# Single replacements in a minibinder against a Halorussus marinus DUF7344 protein

Target, a DUF7344 domain-containing protein from Halorussus marinus (possibly one domain of it): MPEYALADERADDVSAAFELLSSARRRGVLYAADRGTETSVEALAERIATWLGDPDASTVALSLRHTHLPKLADAGVVEYDSERGTVELTDGVSDLEPYLASISDSDAGRTSGRRASELNA

Starting minibinder, 83 residues: SEEERRELRIAREVREQVFELLREMRRAAGKGEEARRRLEEKVERRLDEFERIRDRVEDDDARDRIEFRRAFLLGALIRFRQQ

Predicted starting complex, target first:
């Protein structure tokens, strides 16, 4: 067994990317938001709800405000202005692009109308 | 159901194998070309295996989890090859 201190590699860049991308709602933000252009939380929530087949966009918006946008902002991949309710992709998203290319292909092949599950490891 | 539980365990096992391969690729970044090439071939074989497992799994949640993990690993392999 390799000698590690107590720490495992959960906090390394690859593990962080995995955790960040494991939620379909967080992936939906990254697909729908833009660099250089602000997008409202409500617009993101409507697009994500449509993509996931979830009729309740207001519940999606709540989860974006309270959980997903803070996580994305903490990771440095979005700018989230909670008072204005706006989101913009940052250059930090480039660190995720190798993974997003293959994952977005997979997401594009999903059956219409099926609810995507949140992926928890 | 028992089948749903079994298939979620399969998805969890795939996740564990993916993380082990990600760690191997991280450690191999500083190694010689032959060691890196052997690891790429191992990862390719595991990706094919995960694809077959995904195709056999009936529970939609378990299948989605396996596919996400497979797709993430594929992205990591592509990045590894470019370094």
């Amino acid at each position: 067994m390799p000698e590690y201190a107590l720490a495992d590699e959960r906090a390394d860049d690859v593990s962080a990317a995995f955790e960040l991308l494991s939620s379909a709602r967080r992936r939906g933000v990254l697909y729908a938001a833009d660099r250089g252009t602000e997008t409202s939380v409500e617009a993101l929530a409507e697009r994500i709800a449509t993509w996931l087949g979830d009729p309740d966009a207001s519940t999606v918006a709540l989860s974006l405000r309270h959980t997903h946008l803070p996580k994305l902002a903490d990771a440095g991949v979005v700018e989230y202005d909670s008072e204005r309710g706006t989101v913009e992709l940052t250059d930090g998203v480039s660190d995720l692009e190798p993974y997003l290319a293959s994952i977005s292909d997979s997401d594009a092949g999903r059956t219409s109308g099926r609810r995507a599950s949140e992926l928890n490891a | 159901s028992e089948e749903e539980r079994r298939e979620l365990r399969i998805a969890r096992e795939v996740r564990e194998q993916v993380f082990e391969l990600l760690r191997e690729m991280r450690r191999a970044a500083g190694k010689g070309e032959e060691a890196r090439r052997r690891l790429e071939e191992k990862v390719e074989r595991r990706l094919d295996e995960f694809e077959r497992i995904r195709d056999r799994v009936e529970d939609d949640d378990a299948r989605d989890r396996i596919e996400f993990r497979r797709a993430f690993l594929l992205g990591a392999l592509i990045r590894f090859r470019q370094q």

The site was mostly helical. It combined the target's V14, A17, F18, L21 and S22, near the N-terminus, with P98, Y99, S102, I103 and S106 from a later helical stretch. An adjoining target loop carried R110 and R114.

The binder met this surface mainly with helix 3, whose F68 and F72 lay against the hydrophobic patch around target F18, L21 and I103. Binder helix 1 contributed F19 and L22. All structures and binding effects were computed, not measured. Each variant was compared with its parent, the best design up to that point.

## 1. R54→L

R54→L, in binder helix 2, was computed to be strongly unfavorable and was dropped. The arginine had no lasting contact with the target, and the variant could not be placed reliably on the site. Interface contacts did not explain the loss, though the arginine may have supported the binder's own fold.

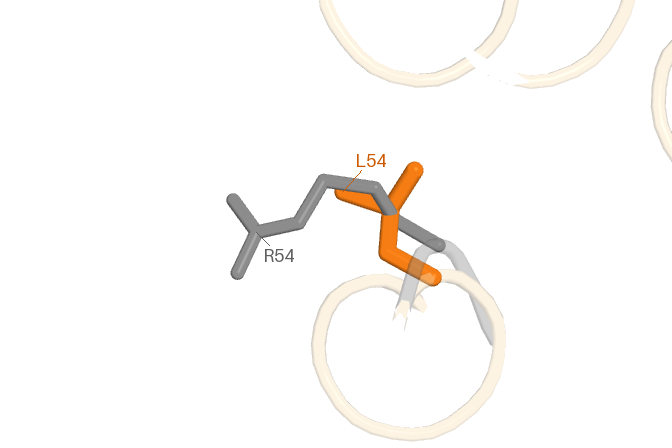
R54→L, with the old side chain in gray and the new one in orange; target residues, blue in close-ups, are too distant to appear here. Throughout, dashed lines are the polar contacts of just the one model drawn; the text follows the consensus of the predictions, so the two can differ.

## 2. R23→E

The charge reversal R23→E in helix 1 was expected to reduce affinity sharply, so the parent stayed. R23 had no regular partner on the target, yet the glutamate variant lacked a well-defined binding mode. The nearby target segment included the acidic D8, E9 and D12 alongside R10, making repulsion of the new negative charge a plausible cause.

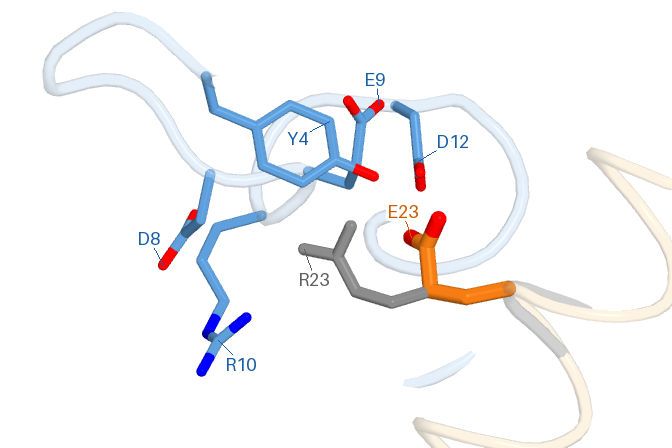
R23→E with target residues Y4, D8, E9, R10 and D12.

## 3. D60→Q

In helix 3, D60→Q was computed to be highly unfavorable and was not kept. The aspartate had only grazed target R114, and with glutamine the binder's position became uncertain. Neutralizing the side chain may have removed an attraction to that arginine, although so light a contact was thin evidence for so large an effect.

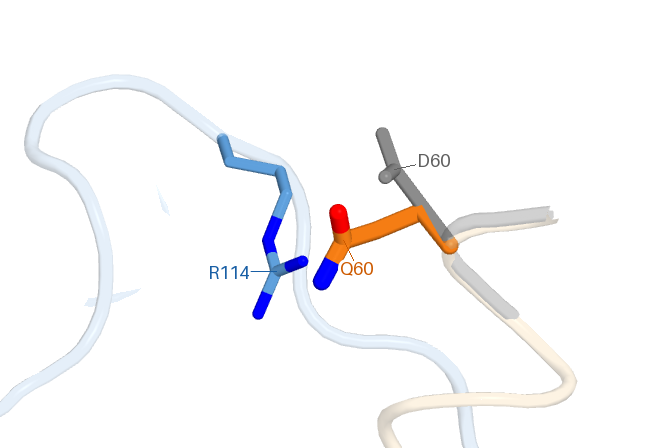
D60→Q beside target R114.

## 4. E67→D

Shortening an acidic side chain of helix 3 with E67→D was expected to reduce affinity greatly, and the starting design remained the parent. E67 had rested against target S106 and formed a hydrogen bond with it. No dependable complex emerged for the variant. Aspartate holds the same charge closer to the backbone, where a carboxylate may have been harder to accommodate.

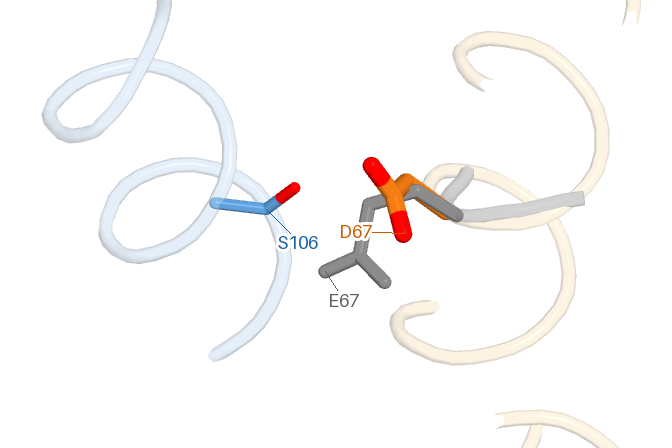
E67→D next to target S106.

## 5. A76→W

A76→W, also in helix 3, was computed to be very unfavorable and was discarded. The alanine had just brushed target Y99, whereas the tryptophan variant found no convincing placement. The position may have been closely suited to a small, nonpolar, helix-favoring residue, which a large indole ring could not mimic.

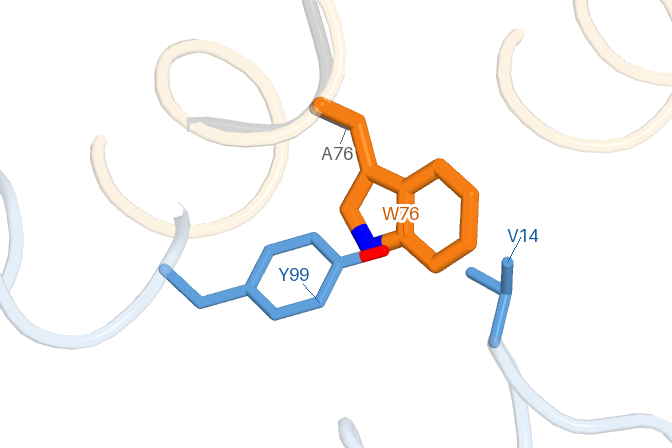
A76→W with target V14 and Y99.

## 6. E67→S

The helix 3 replacement E67→S was expected to enhance affinity, and this variant became the parent. Glutamate's packing and hydrogen bond with target S106 gave way to a faint touch from serine, so that bond appeared dispensable. Taken with the aspartate result, this suggested that a small neutral group suited the spot better than a carboxylate, especially one close to the backbone.

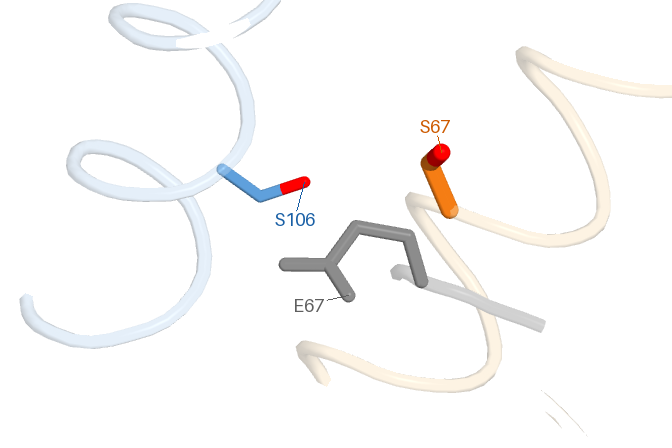
E67→S next to target S106.

## 7. F19→H

F19→H in helix 1 was computed to be markedly unfavorable and went no further. In the new parent, the binder's phenyl ring lay against target S15 and F18. With histidine, the model gave no trustworthy arrangement of the two chains. The smaller, more polar ring was probably a poor substitute against the nonpolar face of target F18.

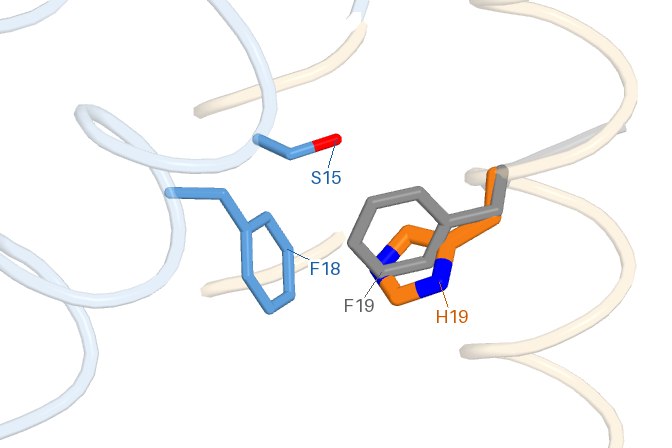
F19→H with target S15 and F18.

## 8. A29→S

A29→S, in a binder loop, was expected to leave affinity essentially unchanged, and the parent kept its alanine. Neither residue engaged the target consistently. An added hydroxyl on a loop outside the interface presumably had little to gain or disturb.

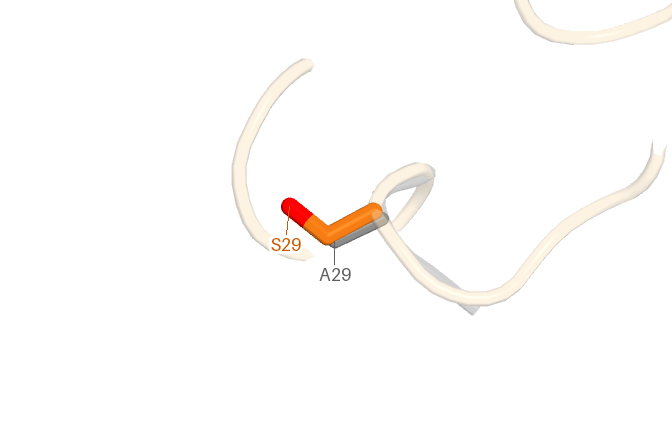
A29→S, with no target residue near enough to be drawn.

## 9. D64→T

Placing threonine in helix 3 through D64→T was expected to reduce affinity substantially, and the replacement was set aside. D64 had formed a salt bridge with target R110 in the starting design but only skimmed it in the parent. The variant's binding mode was unresolved. Losing a negative charge near the target's arginine-bearing loop could have mattered, as could putting a β-branched residue in a helix.

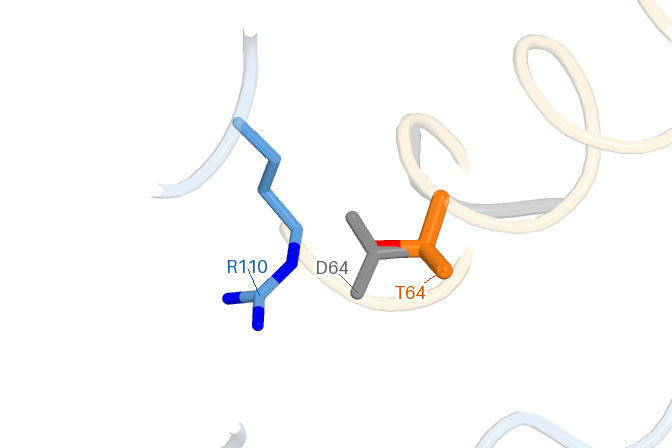
D64→T beside target R110.

## 10. A76→S

A76→S was computed to be strongly unfavorable, leaving the parent in place. Alanine had made only marginal contact with target Y99, and the serine variant could not be positioned with confidence. Since serine and tryptophan both fared badly, bulk alone could not account for this helix 3 position. Alanine's combination of small size, nonpolarity and helical preference seemed the likelier requirement.

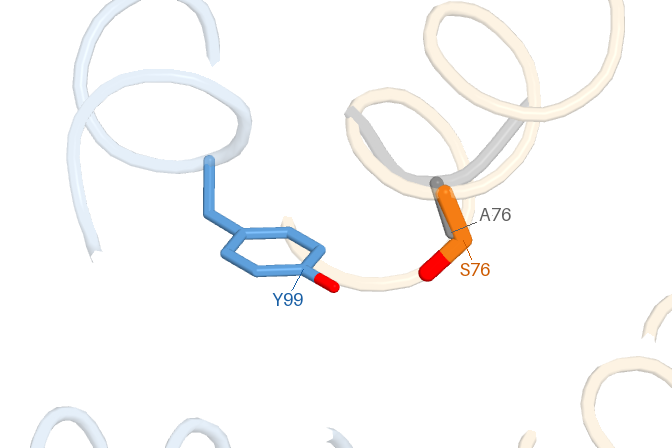
A76→S beside target Y99.

## 11. F19→Y

Adding a ring hydroxyl with F19→Y was expected to reduce affinity by a wide margin, and the variant was dropped. The parent's helix 1 phenylalanine sat against target S15 and F18, while tyrosine yielded no reliable complex. The hydroxyl may have lacked either room or a hydrogen-bond partner.

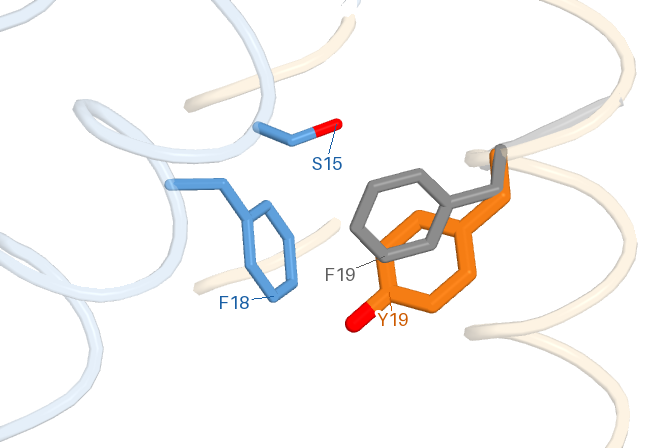
F19→Y with target S15 and F18.

## 12. F19→W

At the same position, F19→W was computed to be highly unfavorable and was not adopted. Tryptophan still packed against target S15 and F18, as phenylalanine had, so the contacts did not explain the decline. The larger ring may have reached the same partners with a poorer fit.

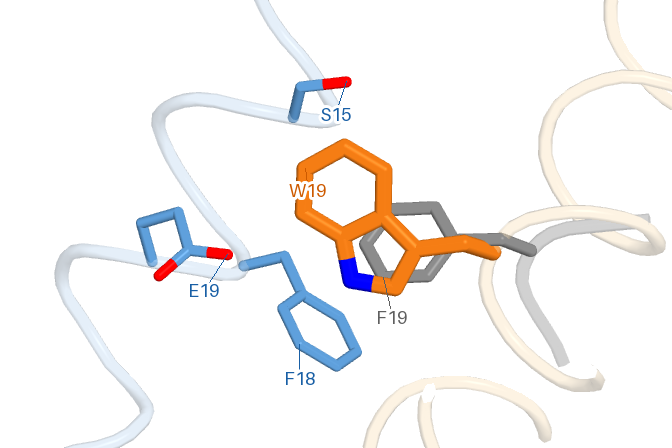
F19→W with target S15, F18 and E19.

## 13. F19→T

F19→T was expected to reduce affinity severely, so phenylalanine stayed. The replacement removed the ring that met target S15 and F18, and no clear bound arrangement remained. Short, polar threonine probably could not cover that surface. Together with histidine, tyrosine and tryptophan, it pointed to a need for both the shape and the nonpolar character of phenylalanine.

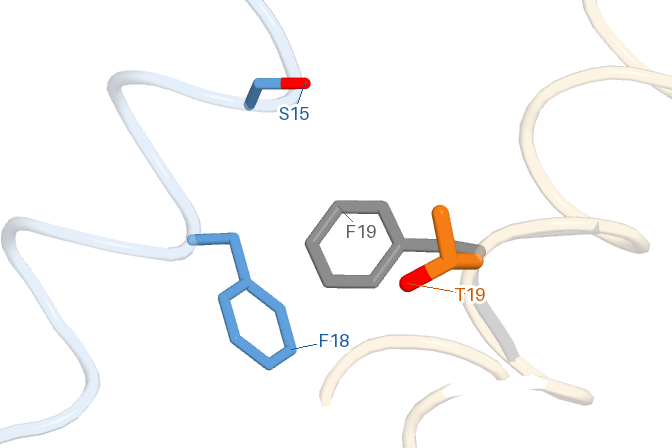
F19→T with target S15 and F18.

## 14. F68→Q

In helix 3, F68→Q was computed to be very unfavorable and was discarded. The binder's F68 had nestled among target F18, L21, S22, R27 and I103, and without it the complex was poorly defined. A flexible, polar amide was unlikely to replace an aromatic ring in this largely hydrophobic patch, where the two helical parts of the site met.

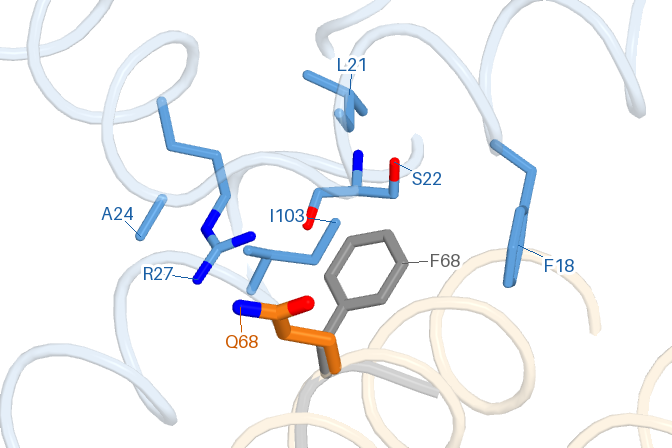
F68→Q among target F18, L21, S22, A24, R27 and I103.

## 15. I78→R

I78→R in helix 3 was computed to be favorable and joined E67→S in the parent. Isoleucine had made no persistent contact with the target, while arginine just reached target S102. Elsewhere on the helix, binder D60 gained packing against target R114. The benefit may have come from a small shift in how the helix sat, or from exchanging an exposed hydrophobic group for a charged one, rather than from the light new contact itself.

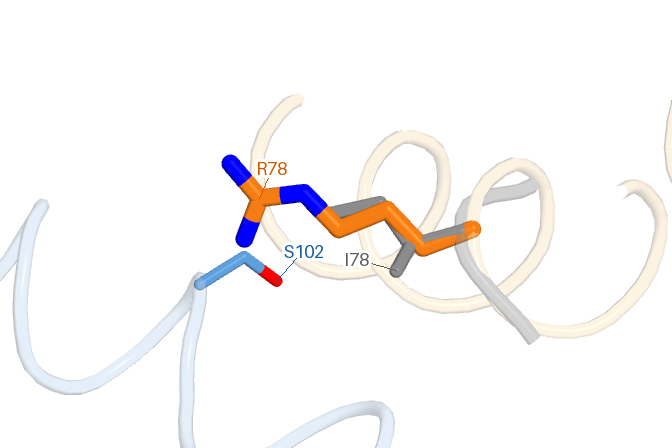
I78→R beside target S102.

## 16. G75→A

G75→A in helix 3 was expected to reduce affinity and was not carried forward. The glycine backbone had formed a hydrogen bond with target S102, whereas alanine leaned on target Y99 instead. Binder R79 also gained packing against Y99, but binder L74 lost its contact with S102. The added methyl group probably kept the helix from approaching S102 closely, and the new packing did not appear to compensate.

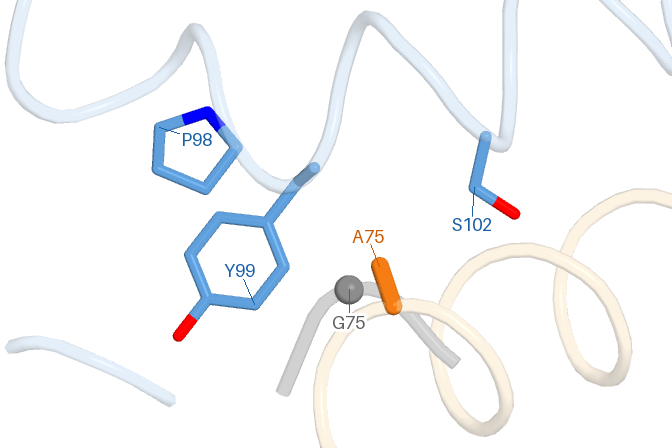
G75→A with target P98, Y99 and S102.

## The final design

The best design overall was variant 15, carrying E67→S + I78→R. It was expected to have greatly enhanced affinity relative to the starting design, and its interface was predicted with confidence.

Final sequence: SEEERRELRIAREVREQVFELLREMRRAAGKGEEARRRLEEKVERRLDEFERIRDRVEDDDARDRISFRRAFLLGALRRFRQQ

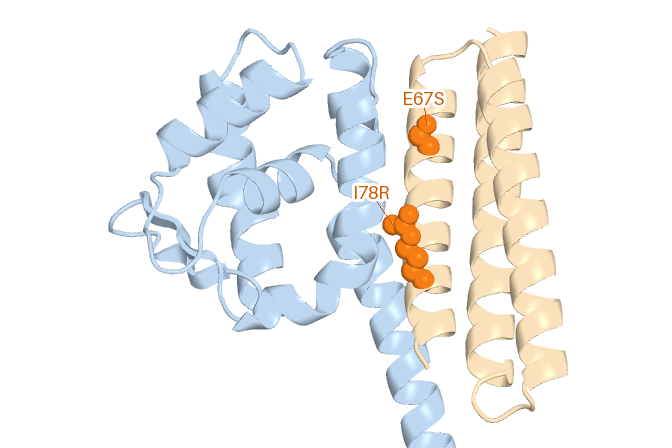
The whole final complex, with the target in pale blue, the binder in pale orange and the side chains changed by E67→S + I78→R as orange spheres.

## What this target wants from a binder

The predictions favored a phenylalanine-rich core around target F18. Binder F19 packed against that residue, and F68 extended from it to target L21, S22, R27 and I103. Every replacement tried at either position was strongly unfavorable, even the other aromatic rings at 19. Binder F72 covered target V14, A17, F18, Y99 and I103, while binder L22, R26 and R69 added packing around it, though none of these was varied.

Helix 3 appeared to need a close approach to target Y99 and S102. The backbones of binder A71 and G75 formed hydrogen bonds with S102, L74 lay against it, and R79 formed a hydrogen bond with Y99. The models preferred glycine at binder position 75 and alanine at 76.

At the edges, the predictions favored small, neutral serine at binder position 67, arginine at 78, and aspartates at 60 and 64. Both aspartates formed salt bridges with target R114 in the final model, and D64 also made a hydrogen bond with target S117.

The computed results argued against a polar residue at binder position 19 or 68, added bulk at 75 or 76, neutralizing 60 or 64, and placing glutamate at 23 or aspartate at 67. They also favored keeping binder R23 and R54, so a lack of direct contact with the target did not mean that a position was free to change.